Substitutions at the helical face of a prefoldin subunit: a nanobody worked example

The target is prefoldin subunit beta from Candidatus Pacearchaeota, part of a chaperone family that delivers unfolded proteins to chaperonins. The surface considered here is built from helices, and it poses a mixed chemical problem. A few greasy side chains lie among glutamines, serines, and both acidic and basic residues, so a binder must bury hydrophobic groups without leaving charges poorly matched. The binder is a nanobody, which meets the target mainly through three loops, CDR1, CDR2 and CDR3. Structures and outcomes alike are computed; no experiment has tested any of these effects, which remain predictions of a model.

Target sequence: MDQEKIQELQVLERNLQNFSMQRQAFQMELNEAENALNEIKNSSSDIYKMTGTIMIKADKEKTVKELEEKKKLLEMRISSIEKQESLVSSNAEKIRKEIEKDKK

Starting nanobody: QVQLAESGGGLVQPGGSLRLSCSASGGYLSVIRMGWYRQAPGKQRELVASIRIVGGGDTNYADSVKGRFTISRDNVEKRVYLEMNNLKPEDTAVYYCNARSVLSDYWGQGTQVTVSS

Computed backbone of the complex, before any changes:
Amino acid sequence: MDQEKIQELQVLERNLQNFSMQRQAFQMELNEAENALNEIKNSSSDIYKMTGTIMIKADKEKTVKELEEKKKLLEMRISSIEKQESLVSSNAEKIRKEIEKDKK
Amino acid sequence: QVQLAESGGGLVQPGGSLRLSCSASGGYLSVIRMGWYRQAPGKQRELVASIRIVGGGDTNYADSVKGRFTISRDNVEKRVYLEMNNLKPEDTAVYYCNARSVLSDYWGQGTQVTVSS
């Protein structure tokens, strides 16, 4: 029994779950931004945004630019988390192979 | 606990194609790699293809299937597919879906693929 390696795997599992939850949250934000962009692009209607308790007409061109910038930032954050997930996953696979070799 | 269900096996003529599917349910968040293994009667179980679920989705293939088989993933639906083209009689086996988590391996019940005239 390799208790130290099993403890390392438990830490890696927690880290992986935390990163995966963060990525999923950012992915939801990215999906919302993409849906908003598609709605604006496919409609000739005016758009409005909630400001406090009222709706105010929004500038389509400015709103599209802001959403595209938000999309780019979210894509960068997701990519960074995916790199962290990949490192954690790779370390976990290595440790698992060491444990499996020692089990006969 | 991850539970796996395979589908898509069957009888096909040499040169034919099949698409295997494996769906995962349960504790998917800790799954780091999924793949397909096969076992012919009287032979050892062997890796066919695997794909990393976490990160960029790097793949690994047995030499005997490179260029003919393609593994892919759908992380939203928690599925892995194996497209098998140009099938040969030596591809005949029971194909098992595998999910490797940080702490455990999980296996499906297997699906029979038979390549015969």

Residues are numbered sequentially along each chain. In the starting model, CDR3 residues Val102 and Leu103 cover target Leu9 and Glu13, with Val102 also reaching target Ala92. Arg33 in CDR1 and Arg52 in CDR2 form salt bridges with target Glu93, and Asp105 in CDR3 forms one with target Arg96. Each trial below alters the template, meaning the best design so far.

Trial 1 puts leucine in place of Ile32 in CDR1 and proline in place of Gly56 in CDR2. The double variant is more likely to bind, by the model, and becomes the template. Ile32 lies against target Ser89 and Glu93; Leu32 keeps both and adds Ala92. Pro56 makes slight contact with target Ser86, where Gly56 had no steady partner. Arg52 gives up its hydrogen bond to Ser89 and its salt bridge with Glu93, and bonds to Ser86 instead. The gain cannot be divided between the two substitutions.

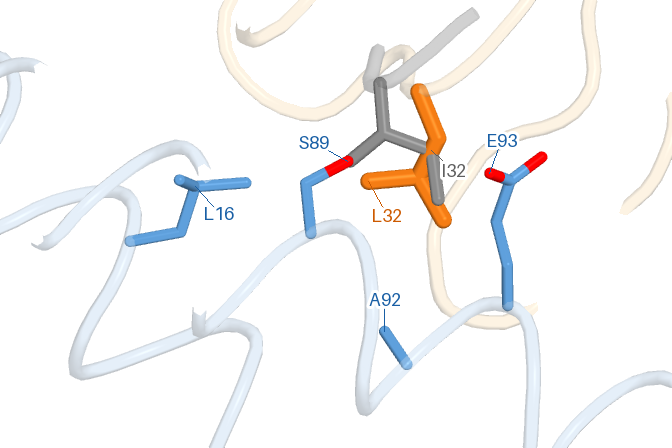
Leucine (orange) in place of Ile32 (gray), near target residues Leu16, Ser89, Ala92 and Glu93 (blue). Dashes in these pictures mark polar contacts in a single prediction; the text counts only contacts that most of the models share.

Trial 2 puts aspartate in place of Ser104 in CDR3. By the score it is level with the template, which stays unchanged. The binder's backbone at this position hydrogen-bonds to target Arg96 before and after. As the side chain is not what makes this bond, its replacement may matter little here.

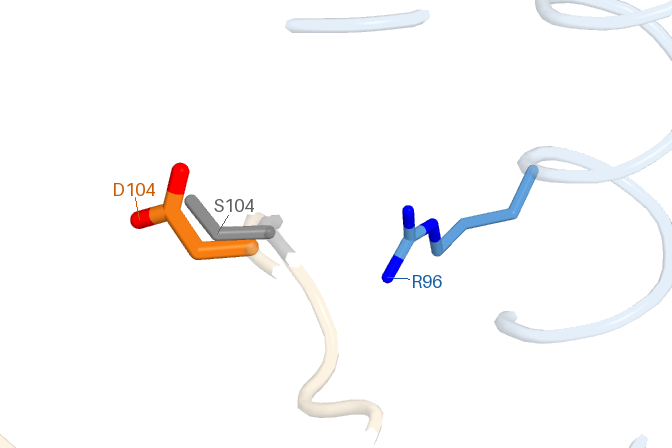
Aspartate in place of Ser104, near target Arg96.

Trial 3 puts serine in place of Arg52 in CDR2. The variant is far less likely to bind, by the model, and is dropped. In the template, the arginine side chain hydrogen-bonds to target Ser86, including its backbone, and to Ser90. With Ser52 the model finds no dependable placement. Serine is probably too short to replace those bonds.

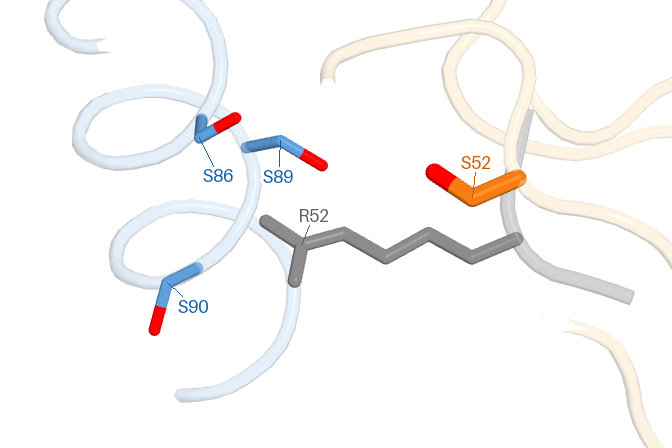
Serine in place of Arg52, near target residues Ser86, Ser89 and Ser90.

Trial 4 changes two CDR3 residues, with proline in place of Arg100 and glycine in place of Val102. It is far inferior by the score, and the template stands. Arg100 pairs with target Glu100 while lying against the like-charged Arg96; Val102 covers Leu9, Glu13 and Ala92. The variant has no dependable pose. It removes both a charge and a greasy side chain, and the trial cannot say which loss matters more.

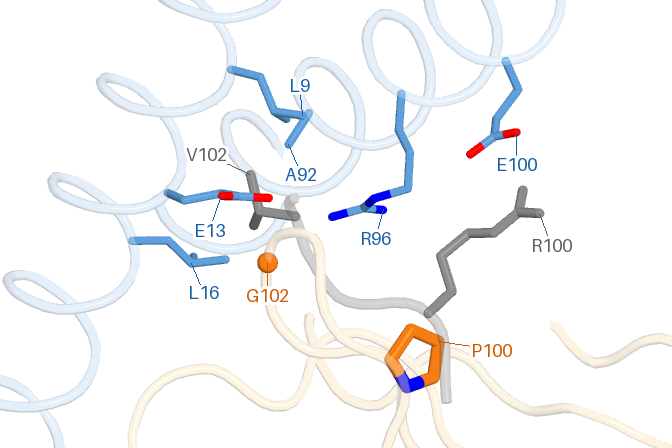
Proline in place of Arg100 and glycine in place of Val102, near target residues Leu9, Glu13, Leu16, Ala92, Arg96 and Glu100.

Trial 5 puts isoleucine in place of Leu103 in CDR3. This variant is less likely to bind, by the model, and is not kept. Leu103 rests on target Leu9, Gln10 and Glu13; Ile103 keeps the last two but loses Leu9, and the binder's Leu32 loses Ala92. Since the two side chains are equally greasy and similar in size, the difference probably lies in their shape.

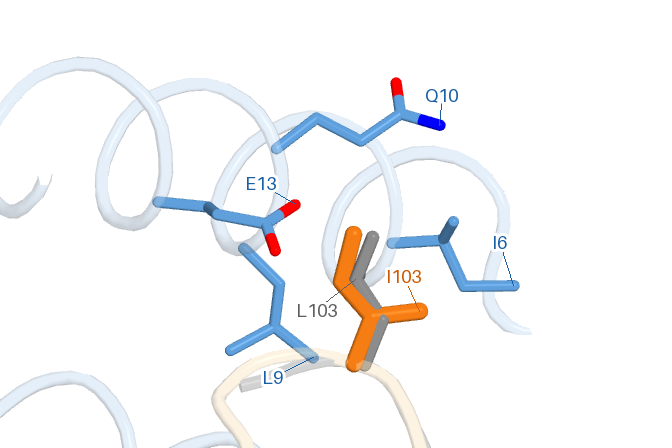
Isoleucine in place of Leu103, near target residues Ile6, Leu9, Gln10 and Glu13.

Trial 6 puts histidine in place of Leu29 in CDR1. The result is superior by the score, and His29 joins the template. Leu29 has only marginal contact with target Leu16, Ser20 and Gln24, whereas His29 settles against Gln17. A polar aromatic ring probably suits these largely polar neighbors better than a greasy chain does. The binder's Val54 loses its contact with Leu16 along the way.

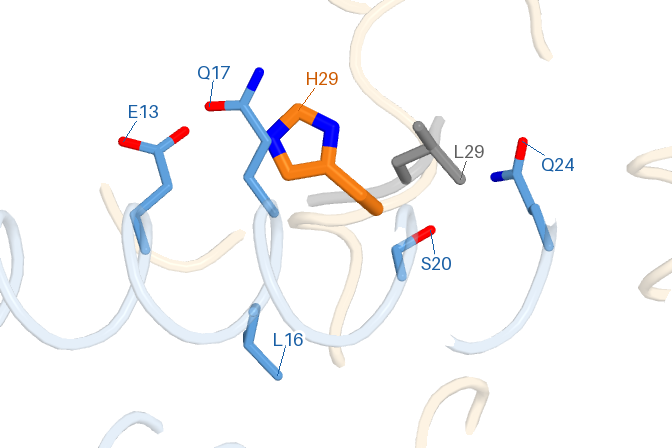
Histidine in place of Leu29, near target residues Glu13, Leu16, Gln17, Ser20 and Gln24.

Trial 7 puts alanine in place of Val31, also in CDR1. It is far less likely to bind, by the model, so Val31 remains. Neither side chain has a steady contact with the target, yet neighboring contacts fail: His29 leaves target Gln17 and Ser30 leaves Glu13. Perhaps the larger valine helps support the loop, but the contacts do not show this directly.

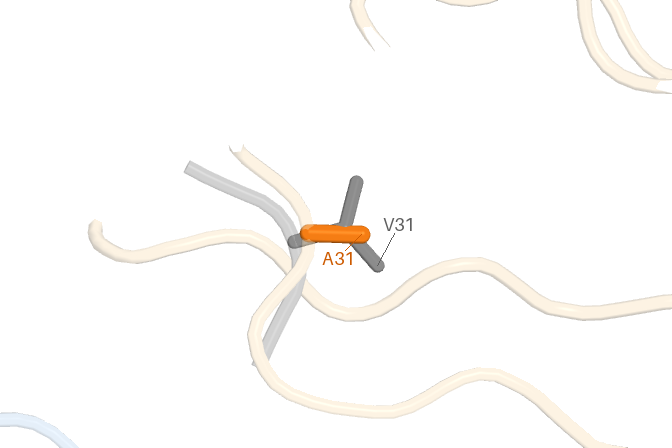
Alanine in place of Val31, with no target residue close enough to be drawn.

Trial 8 puts leucine in place of Val102 and glycine in place of Leu103. The pair is far inferior by the score and is set aside. The template's Val102 and Leu103 together cover target Leu9, Gln10, Glu13 and Ala92, but the variant has no dependable pose. Glycine has no side chain to bury, which may well contribute, though the effect of Leu102 cannot be separated from it.

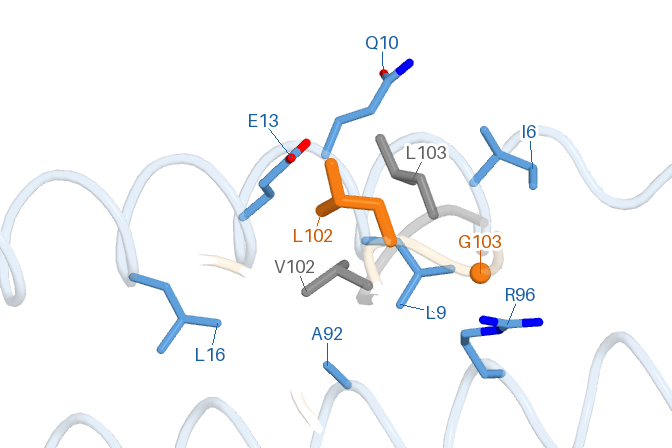
Leucine in place of Val102 and glycine in place of Leu103, laid onto the earlier design's pose, near target residues Ile6, Leu9, Gln10, Glu13, Leu16, Ala92 and Arg96.

Trial 9 puts histidine in place of Leu103. By the model, this variant is less likely to bind, and the template is retained. His103 still touches target Gln10 and Glu13 but not Leu9, and the binder's Val102 loses Ala92. A polar ring is probably a poorer partner for Leu9 than a greasy chain is.

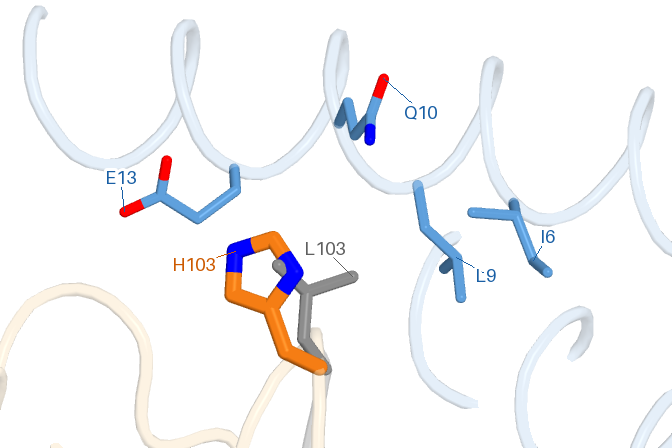
Histidine in place of Leu103, near target residues Ile6, Leu9, Gln10 and Glu13.

Trial 10 returns to CDR1 with lysine in place of His29. It is inferior by the score, and His29 stays. The histidine lies against target Gln17; the lysine finds no steady partner. Lysine is polar too, but it lacks the aromatic ring, which may be what holds this contact.

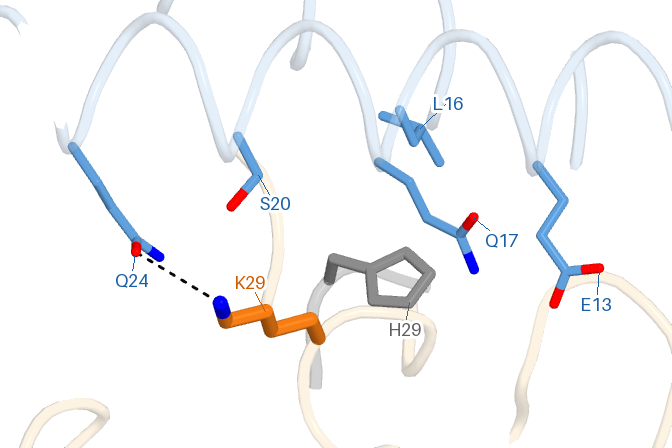
Lysine in place of His29, near target residues Glu13, Leu16, Gln17, Ser20 and Gln24.

Trial 11 puts aspartate in place of Val102. The variant is far less likely to bind, by the model, and goes no further. Val102 covers target Leu9, Glu13 and Ala92, and with Asp102 no dependable pose remains. A negative charge is likely unwelcome beside greasy residues and the acidic Glu13.

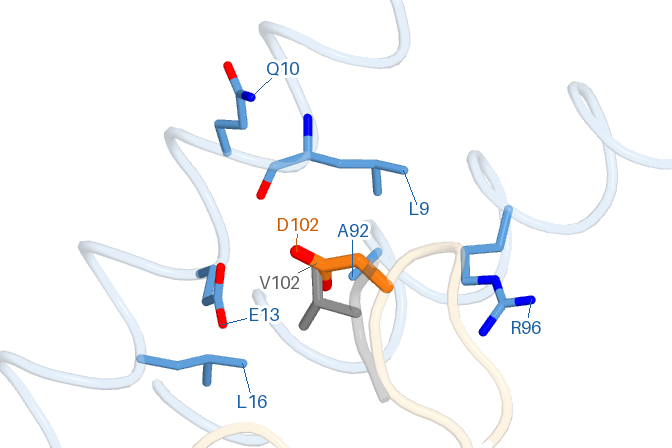
Aspartate in place of Val102, laid onto the earlier design's pose, near target residues Leu9, Gln10, Glu13, Leu16, Ala92 and Arg96.

Trial 12 puts tryptophan in place of Arg33 in CDR1. The score barely separates it from the template, which is kept as it was. Arg33 has a salt bridge with target Glu93; Trp33 hydrogen-bonds to the same residue and lies against it. Arg52 now forms a salt bridge with Glu93 but loses its hydrogen bonds to Ser86. These exchanges may roughly cancel.

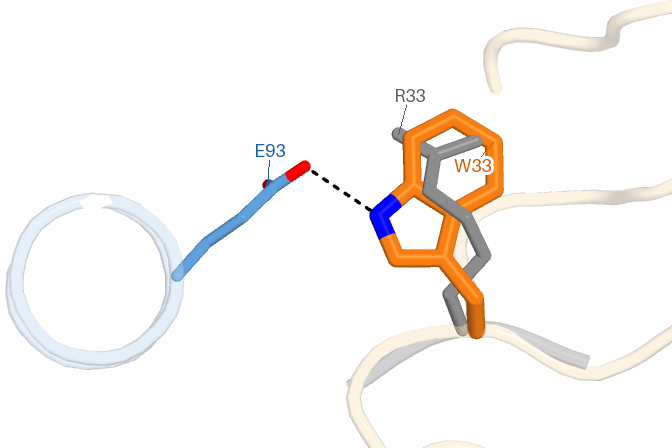
Tryptophan in place of Arg33, near target Glu93.

Trial 13 puts alanine in place of Val54 in CDR2 and aspartate in place of Ser104 in CDR3. The double variant is superior by the score and becomes the template. Val54 touches target Glu85 and Ser89, while Ala54 touches Leu16. Asp104 has only a faint contact with Arg96. His29 gains Met21 and a hydrogen bond to Ser20, although Arg33 loses its salt bridge with Glu93. Aspartate at 104 made little difference alone in an earlier template, which hints that Ala54 matters more, but the two are not separated here.

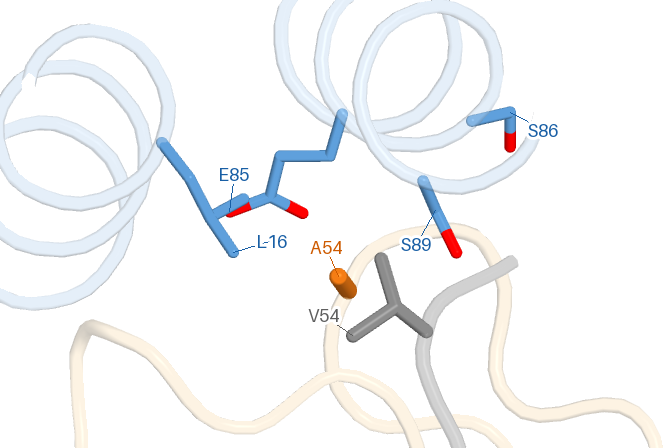
Alanine in place of Val54, near target residues Leu16, Glu85, Ser86 and Ser89.

Trial 14 puts asparagine in place of Arg52. The variant is more likely to bind, by the model, and is carried forward. In this template Arg52 has only weak contact with target Ser86 and Ser89, and Asn52 has no steady contact at all. The contacts therefore do not explain the gain. They do show that less is given up here than in the serine trial, when Arg52 held several hydrogen bonds.

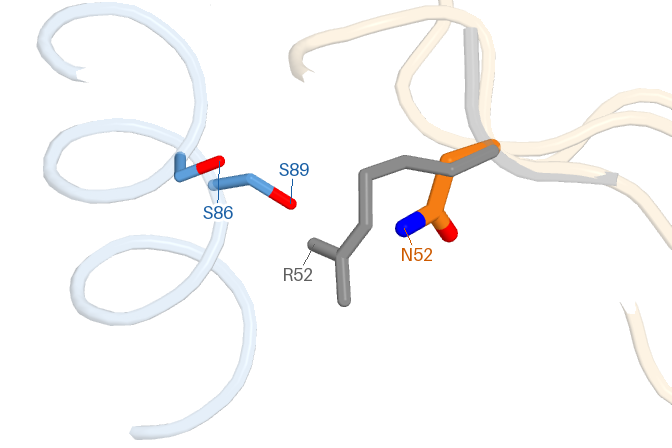
Asparagine in place of Arg52, near target residues Ser86 and Ser89.

Trial 15 puts arginine in place of Ser30 in CDR1. It is inferior by the score, and Ser30 stays. The serine hydrogen-bonds to target Glu13 and Gln17. Arg30 forms a salt bridge with Glu13, but elsewhere in the binder Leu32 and Arg100 lose contact with Glu93, and Ala54 loses Leu16. The bulkier side chain may cost more among its neighbors than its new charge pair returns.

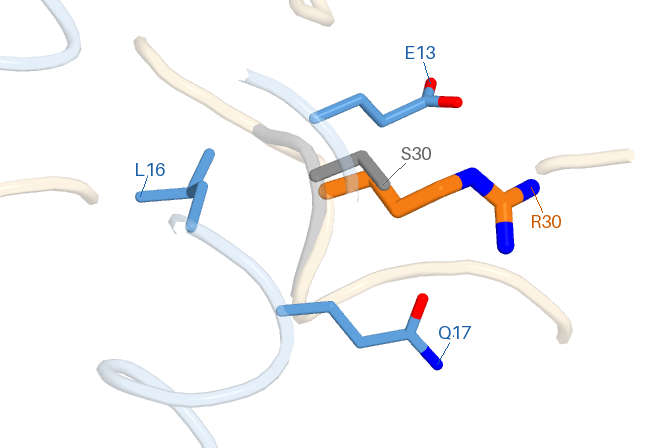
Arginine in place of Ser30, near target residues Glu13, Leu16 and Gln17.

Trial 16 puts valine in place of Gly55 in CDR2. By the model it is far less likely to bind, and it is rejected. The binder's backbone at Gly55 hydrogen-bonds to target Arg23 and Glu85; Val55 loses both bonds and lies against Ser86. The backbone bond from Ile53 to Arg23 also disappears. Probably there is little room for a side chain at this position.

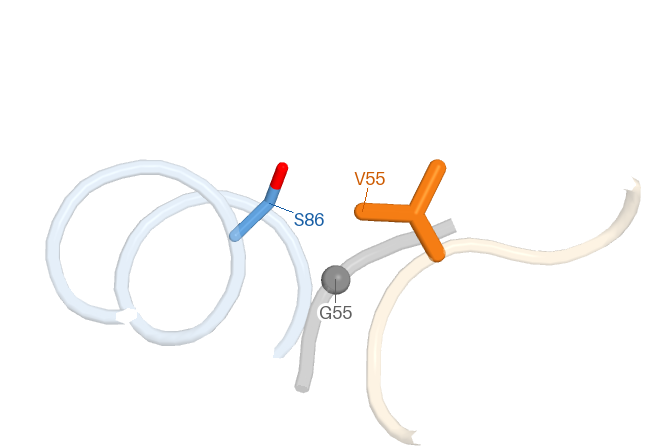
Valine in place of Gly55, with the old binder laid onto the new pose, near target Ser86.

Trial 17 puts methionine in place of Leu32 and isoleucine in place of Val102. It scores about the same as the template, which does not change. Met32 keeps target Ser89 and Glu93. Ile102 keeps Leu9 and Glu13 and also reaches Leu12, Leu16 and Ala92, yet these added contacts bring no predicted gain. Both replacements preserve greasy character, which may be why the pair is tolerated.

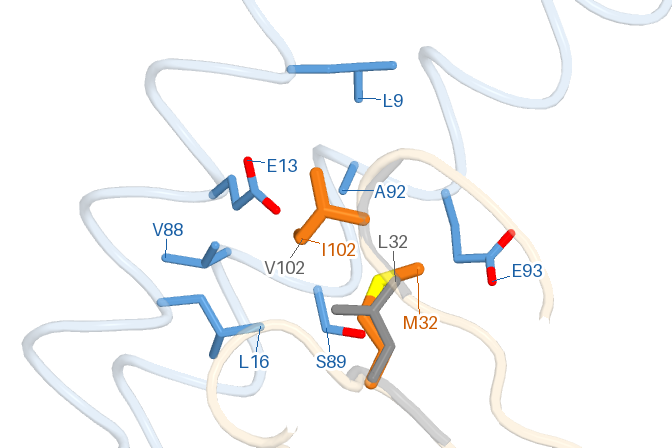
Methionine in place of Leu32 and isoleucine in place of Val102, near target residues Leu9, Glu13, Leu16, Val88, Ser89, Ala92 and Glu93.

Trial 18 puts tryptophan in place of Ala54 and asparagine in place of Val102. The pair is far inferior by the score, and the template holds. Ala54 touches target Leu16, and Val102 covers Leu9 and Glu13; the variant has no dependable pose. Tryptophan is much larger and asparagine is polar, so either could be at fault.

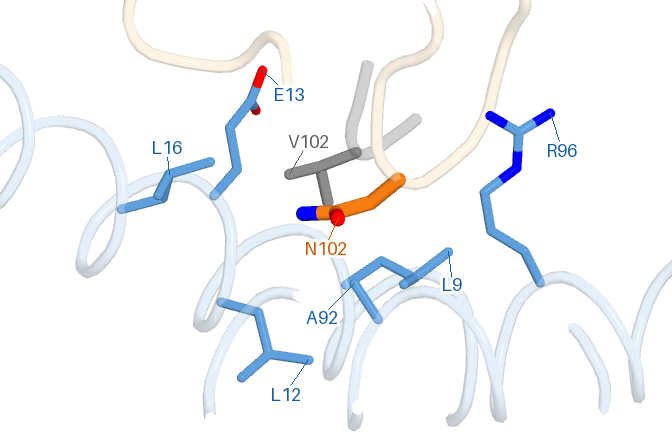
Asparagine in place of Val102, laid onto the earlier design's pose, near target residues Leu9, Leu12, Glu13, Leu16, Ala92 and Arg96.

The best design overall is therefore the one from trial 14, which carries Leu32, Pro56, His29, Ala54, Asp104 and Asn52. By the model, it is far more likely to bind than the starting nanobody.

Final nanobody: QVQLAESGGGLVQPGGSLRLSCSASGGYHSVLRMGWYRQAPGKQRELVASINIAGPGDTNYADSVKGRFTISRDNVEKRVYLEMNNLKPEDTAVYYCNARSVLDDYWGQGTQVTVSS

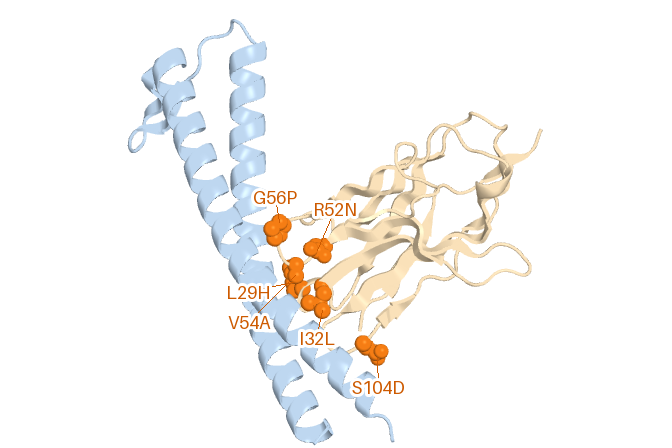
The whole final complex, with the target in pale blue, the binder in pale orange, and the side chains that differ from the start as orange spheres.

What does this target want from a binder? The predictions favor a greasy CDR3 tip. Position 102 wants a medium-sized hydrophobic side chain against target Leu9 and Glu13: valine serves, isoleucine is tolerated alongside methionine at 32, and aspartate is strongly disfavored. Position 103 wants leucine, as both isoleucine and histidine lose Leu9. In CDR1, position 29 favors histidine over leucine or lysine among target Gln17, Ser20 and Gln24. Position 30 favors a small polar serine near Glu13 and Gln17, position 31 favors valine over alanine even without target contact, and position 32 accepts leucine or methionine.

In CDR2, Gly55 is best left bare so that its backbone can meet target Arg23 and Glu85. A small residue at 54 looks favorable, though alanine was only tried together with aspartate at 104. Position 52 depends on its surroundings: serine fared badly in one template, while asparagine helped in a later one. Around the charged rim, Arg100 pairs with target Glu93 and Glu100, and Asp105 with Arg96. Keeping these pairs seems prudent, although Arg100 was changed only alongside Val102 and Asp105 never was. Above all, the predictions advise against placing charge or removing bulk at the greasy center, and against adding bulk where the backbone itself makes the contact.